# Antibody variants against a staphylococcal acyl-CoA dehydrogenase

Target, acyl-CoA dehydrogenase from Staphylococcus (possibly a single domain): MCGVTNMNDMDNSFLITTEIQRKWIEKFKVIGDTFKAKAEYNDQHSQFPYKNIEWLIKEGYGKLTLPKEYGGEGATIEDMVILQSFLGELDGATALSIGWHVSVVGQIYEQKLWSQDMLEQFALKLIMVH

Starting Fv, heavy (H:) and light (L:) chains, each numbered sequentially: VH: QVQLVQSGAEVKKPGSSVKVSCKASGYNVIYSHMHWVRQAPGQGLEWIGYIFAIKGITEYNQKFKDKATITADESTNTAYMELSSLRSEDTAVYYCAREGLLDNYWGQGTLVTVSS VL: DIQMTQSPSTLSASVGDRVTITCSASSSSKLLHWYQQKPGKAPKLLIYTIKYLQSGVPARFSGSGSGTEFTLTISSLQPDDFATYYCHQEFYDQWTFGQGTKVEVK

In silico complex, binder last:
């Protein structure tokens, strides 16, 4: 993301390759200036980005890497990395705050580290936050 | 389909108090900022304060910090605003408003009339 | 204290007119919004973050500005647009409203 100065530049990146990536980047274009304005205030006052996070959860971003059969988008780790890079350009604190949850969900699923029962319990917990 | 439904109109005497309720549906009241705004007859909008209950945060306009108390009850999904030591100047329509990033969900307003 | 001043306080206009309302803030902001309010109803968000139209708001409404000076424009006034308009600044979670601009029939 180094050198990208606005959402239109990011939209023209040859790194955007999937429908999930395009869907979310279109959403980020709509909200980008509002996210940035909130980030400036939050940084100046050391405040957690509650409104940015609430919006992302409402729109389904917290379930980005959760499998579709559990109500998620089924995004890959590559999708997550690209989308987190775009989000970080808008508000680094927001990207950091939600990235842990999105990363952990994707890593557990891809590595098959948990039983199906454990995955279902984690997925239900994630869905209930919305 | 967020909806905010406020309690009905109140007629109060000077010196008394009133508690206005704002019942939320379509979301959990403690996860969003809930603001209170008043509008005296023929006047503009005046911000009173907010509650962000999940973090235990309330903030008030300095004008209202000794007048208003804002609370929320998760079990009934309802926010409240209590006004104390009412005066005739407190006659107004009082609105609750849920704030998110792009939300514009307002309650229908509650008229509080303070007269002898 | 953030103060917001709208101009004019009252505006008489006819259907089809271009209407311009200005808002001046005592401090700069990017989180400036415009509300429409009709008698007996709660305010309705029209424009958020200076220039973005809320869903369902007609394209004849537009917002602009930067720093401390902001403008709401109605390109061709319609009968449904006679109302009071408020600028609204958000600072950190605290809200400040302009005094309002009533747009009424000429």

All structures and binding effects here are model predictions, and experiments might show otherwise.

## Design 1: L:Y52W/L:F91Y

L:Y52 in CDR-L2 lay against the target's D33 and hydrogen-bonded to it, while L:F91 grazed target Y41. This variant's predicted binding was stronger than that of the starting design, and it became the reference. L:W52 kept the hydrogen bond and also covered V30; L:Y91 still only grazed Y41. The larger indole probably helped by burying more nonpolar surface, although neither change was tested alone.

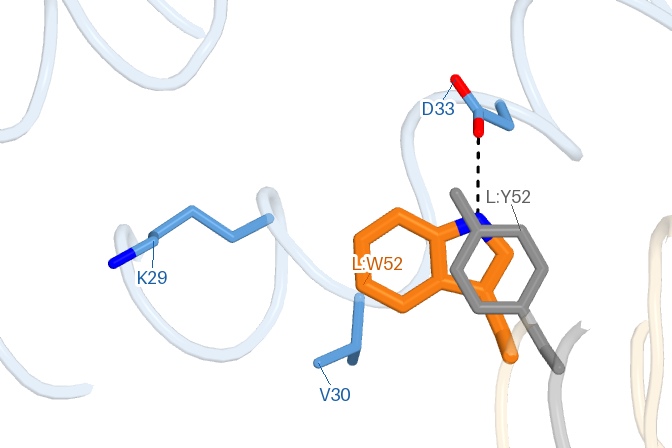
L:Y52W beside target K29, V30 and D33, with the old side chain gray, the new one orange and target residues blue. In every panel, a dashed line is a polar contact in that particular model; the description keeps to bonds found in a majority of the models.

## Design 2: L:Y48R/L:E90D

Framework residue L:Y48 brushed target V30 and T34, and L:E90 formed a salt bridge with K38. For binding, the pair was predicted to be detrimental. L:D90 kept the bridge and L:R48 hydrogen-bonded to the V30 backbone, but H:L101 lost target I31. A charge beside this nonpolar patch may have disturbed the packing.

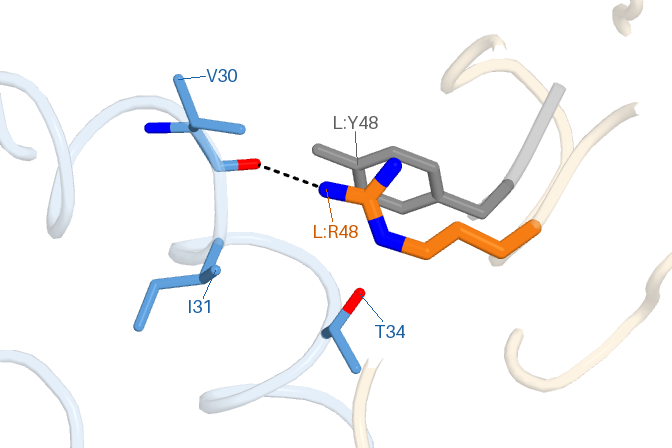
L:Y48R with target V30, I31 and T34.

## Design 3: H:L101F/L:K51R

H:L101 in CDR-H3 nestled among target I31, T34, F35, K38, K51 and W55, while L:K51 paired with D33. Modelled association was on par with the reference, which stayed. H:F101 retained all those neighbors except K51, and L:R51 kept the salt bridge. Both changes preserved side-chain character, which probably explains the tolerance.

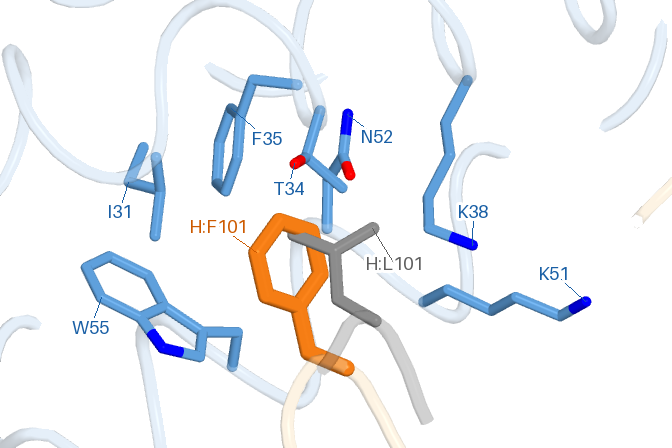
H:L101F among target I31, T34, F35, K38, K51, N52 and W55.

## Design 4: H:K55I/H:E99Q/L:K30D

H:K55 rested on target Y50, while H:E99 and L:K30 made salt bridges with K51 and E40, respectively. Predicted binding was far weaker than the reference's. The complex could not be placed reliably, but neutralizing one bridging residue and putting an acid opposite E40 plausibly spoiled the charge match.

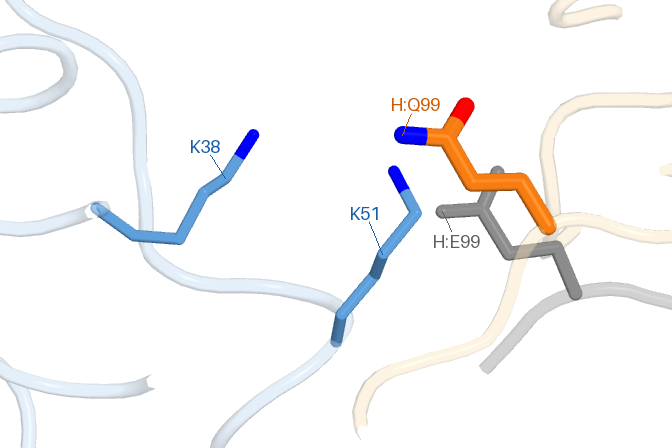
H:E99Q with target K38 and K51.

## Design 5: H:K55A/H:L101P

Here H:K55, on target Y50, changed together with H:L101, in the pocket lined by I31, F35 and W55. The computed effect on binding was severely detrimental. No dependable binding geometry emerged. Proline may have distorted CDR-H3 and underfilled the pocket, while alanine would offer Y50 little surface.

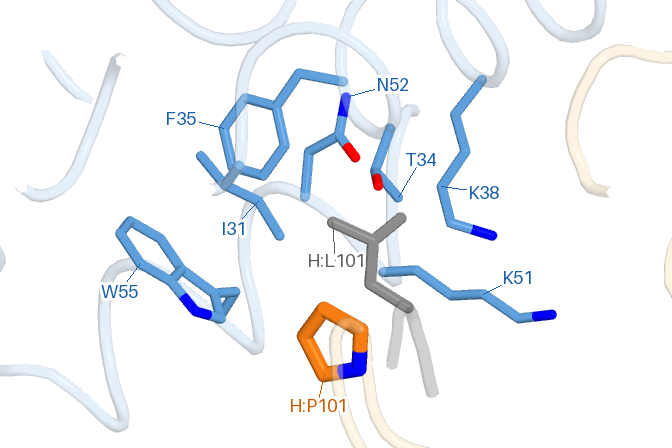
H:L101P among target I31, T34, F35, K38, K51, N52 and W55.

## Design 6: H:F52Y/H:G100S

H:F52 leaned on target Y50, and H:G100 skimmed E54. Association was predicted to match the reference, so neither change was kept. H:Y52 stayed on Y50, H:S100 hydrogen-bonded to E54, and L:E90 gained a bridge to K51. Losing the H:L101 contact with K38 and the L:K30 bridge to E40 may have offset those gains.

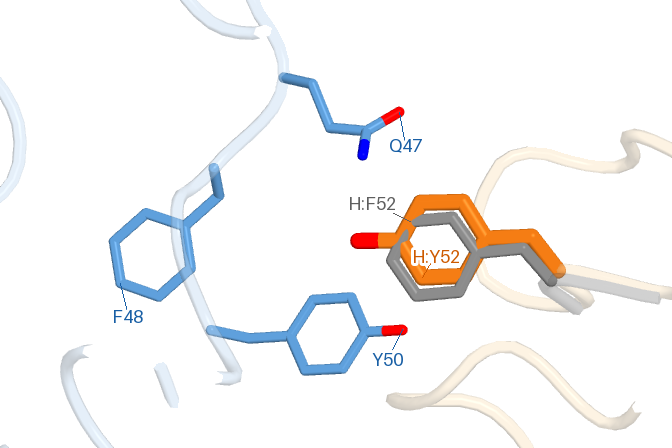
H:F52Y near target Q47, F48 and Y50, with the old binder superposed on the new pose.

## Design 7: L:Y48N/L:W52F

L:Y48 lightly contacted target V30 and T34, while L:W52 covered V30 and hydrogen-bonded to D33. This variant's computed binding was weaker than the reference's. L:F52 still touched D33 but lost V30 and, lacking a donor, the hydrogen bond; L:N48 only brushed T34 and K38. As in design 2, H:L101 lost I31, hinting that L:Y48 supports that packing.

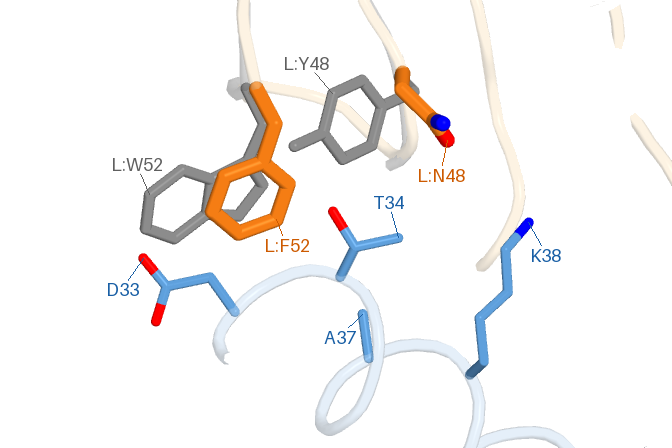
L:W52F and L:Y48N near target D33, T34, A37 and K38, with the old binder superposed on the new pose.

## Design 8: H:E99Y/L:W52A

H:E99 paired with target K51, and L:W52 spanned V30 and D33. In the model, these changes were highly detrimental to binding. The pose became too uncertain to interpret, perhaps because a salt bridge and an aromatic contact were removed from separate patches at once.

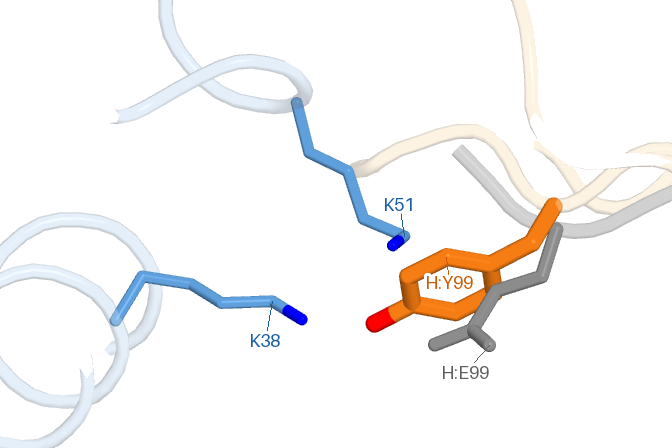
H:E99Y with target K38 and K51.

## Design 9: H:Y31E/H:F52L/L:Y92R

The three aromatics, H:Y31, H:F52 and L:Y92, touched target M128, Y50 and H45, respectively. Predicted association was level with the reference, which was retained. H:E31 still reached M128, H:L52 made no lasting contact, and L:R92 moved to Y41. New salt bridges, H:D103 to K58 and L:E90 to K51, may have compensated for losing the Y50 contact and the L:K30 bridge to E40.

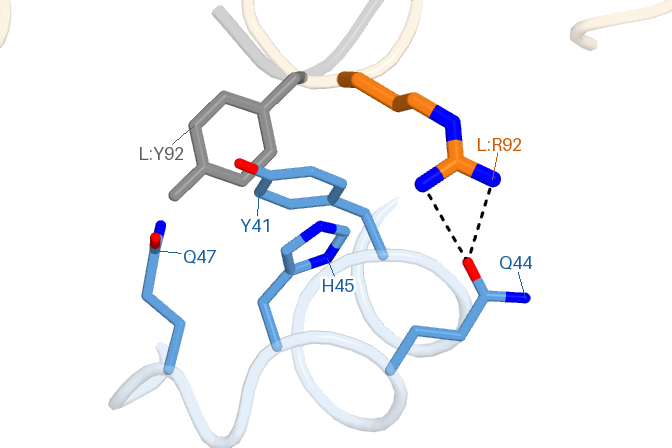
L:Y92R with target Y41, Q44, H45 and Q47.

## Design 10: H:Y31W/L:K30T/L:D93Q

H:Y31 lay on target M128, L:K30 bridged to E40, and L:D93 bridged to K51. Computed binding fell far below the reference's, and no trustworthy pose remained. Removing two ion pairs while enlarging a ring may have been too much, though designs 6 and 9 had tolerated losing the E40 bridge.

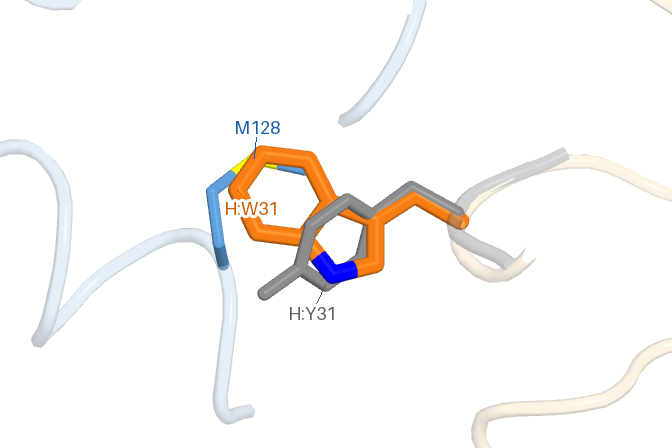
H:Y31W near target M128, with the variant superposed on the earlier design's pose.

## Design 11: L:L31F/L:Y91Q

L:L31 in CDR-L1 fitted against target A37, K38 and Y41, with L:Y91 at the edge of Y41. The pair was predicted to harm binding greatly. The model could not settle on a complex. Phenylalanine may be too bulky against this helix, although losing the L:Y91 ring could also have mattered.

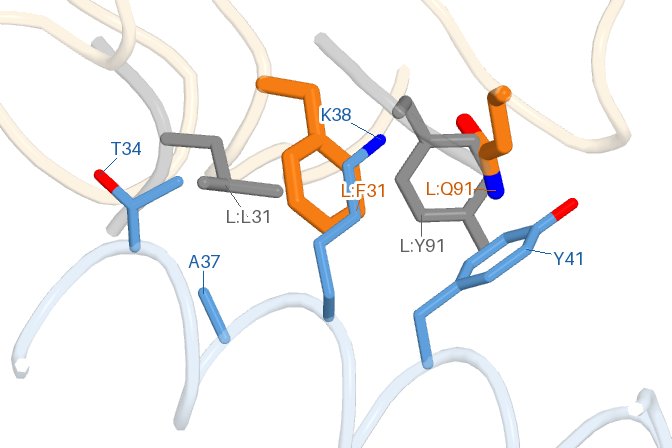
L:L31F and L:Y91Q with target T34, A37, K38 and Y41.

## Design 12: H:R98G/H:L101R/L:L31F

H:R98 paired with target E54, H:L101 filled the nonpolar pocket, and L:L31 lay against A37, K38 and Y41. Modelled association was strongly disfavored relative to the reference, with no reliable placement. Each change was suspect: glycine removed a salt bridge, arginine brought charge to a greasy site flanked by lysines, and L:F31 again risked crowding.

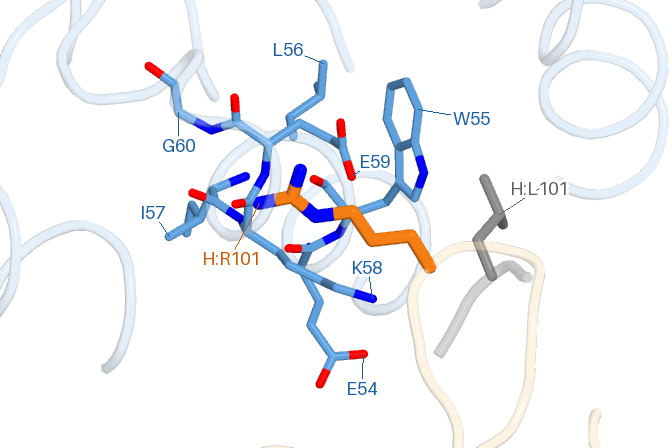
H:L101R with target residues E54 through G60, the variant superposed on the earlier design's pose.

## Design 13: H:E99Y/L:L31V/L:Y92L

H:E99 bridged to target K51, L:L31 spanned A37, K38 and Y41, and L:Y92 touched H45. Predicted binding was weaker than the reference's. H:Y99 only grazed K51, the shorter L:V31 kept just A37, and L:L92 shifted to Y41. New CDR-H2 contacts with I127, M128 and H130 apparently could not make up the losses. H:E99Y still allowed a pose here, suggesting that L:W52A contributed to the larger drop in design 8.

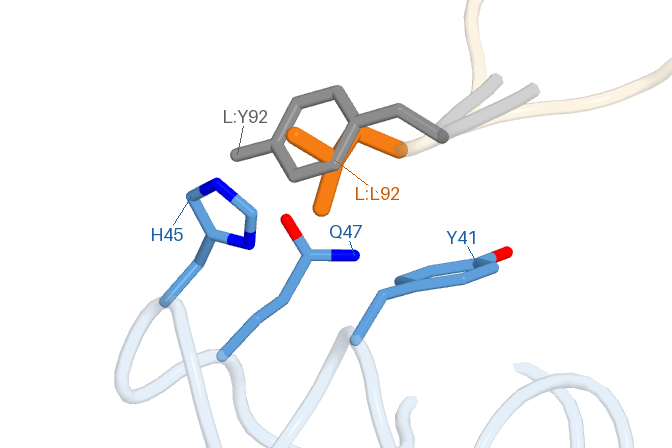
L:Y92L with target Y41, H45 and Q47.

## Design 14: H:N28T/H:H33Y/L:Y92N

H:N28 had no persistent target contact, H:H33 lay against K51, and L:Y92 touched H45. The combination was predicted to benefit binding and became the reference. H:T28 remained off the interface, H:Y33 stayed on K51, and L:N92 moved to Y41. Tyrosine may cover the lysine's aliphatic stem better, but the contacts do not settle the cause. The shift to Y41 and a new L:E90 bridge to K51 had both appeared earlier without a gain.

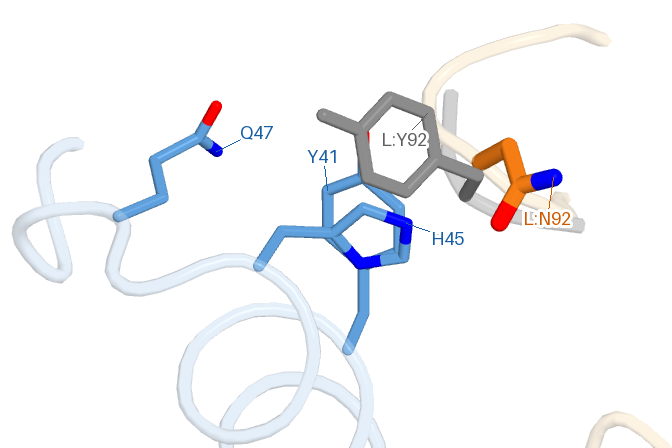
L:Y92N with target Y41, H45 and Q47.

## Design 15: L:D93Q/L:Q94L

L:D93 touched target Y41 and bridged to K51, while L:Q94 made no regular contact. Predicted association was favored over the reference, and both changes were kept. L:Q93 hydrogen-bonded to Y41 and lay along K51; L:L94 stayed clear of the target. CDR-L1 added contacts with A37, E40 and Y41, though H:E99 lost a bridge to K38. With H:E99 and L:E90 already pairing with K51, a third acid may have been redundant. L:D93Q had also featured in design 10, so its effect may depend on the accompanying changes.

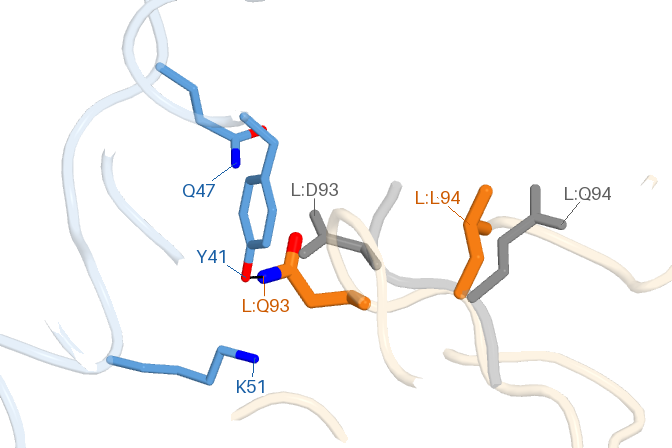
L:D93Q and L:Q94L with target Y41, Q47 and K51.

## The final design and the target's preferences

Design 15 was the best overall, combining H:N28T/H:H33Y with L:Y52W/L:F91Y/L:Y92N/L:D93Q/L:Q94L. Its predicted binding was far stronger than that of the starting design, with moderate confidence in the interface.

Final sequence: VH: QVQLVQSGAEVKKPGSSVKVSCKASGYTVIYSYMHWVRQAPGQGLEWIGYIFAIKGITEYNQKFKDKATITADESTNTAYMELSSLRSEDTAVYYCAREGLLDNYWGQGTLVTVSS VL: DIQMTQSPSTLSASVGDRVTITCSASSSSKLLHWYQQKPGKAPKLLIYTIKWLQSGVPARFSGSGSGTEFTLTISSLQPDDFATYYCHQEYNQLWTFGQGTKVEVK

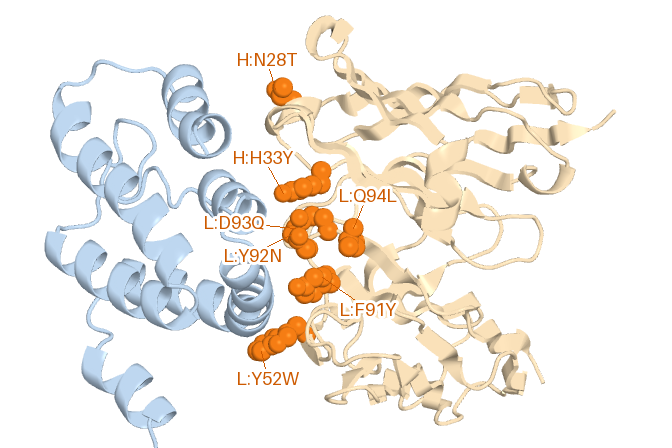
The final complex, with the target pale blue, the binder pale orange and side chains differing from the start as orange spheres.

Because changes always came in groups, the preferences at single positions remain inferences. The predictions favored a nonpolar anchor at H:101, leucine or phenylalanine, against target I31, F35 and W55. They also favored tryptophan at L:52 over V30 and D33, tyrosine at L:48 nearby, and leucine at L:31 against A37, K38 and Y41.

Around that core, the best models matched charges: H:E99 with K51, L:E90 with K38 and K51, H:R98 with E54, and L:K30 with E40. H:Y33 lay against K51, H:K55 against Y50, and neutral polar residues at L:91 to L:93 hydrogen-bonded to Q44, Q47 and Y41. H:D103 ended up near the like-charged E54, an untested weak point.

The predictions argued against proline or arginine at H:101, phenylalanine or valine at L:31, replacing L:Y48 or H:K55, shrinking L:W52, and removing the acid at H:99.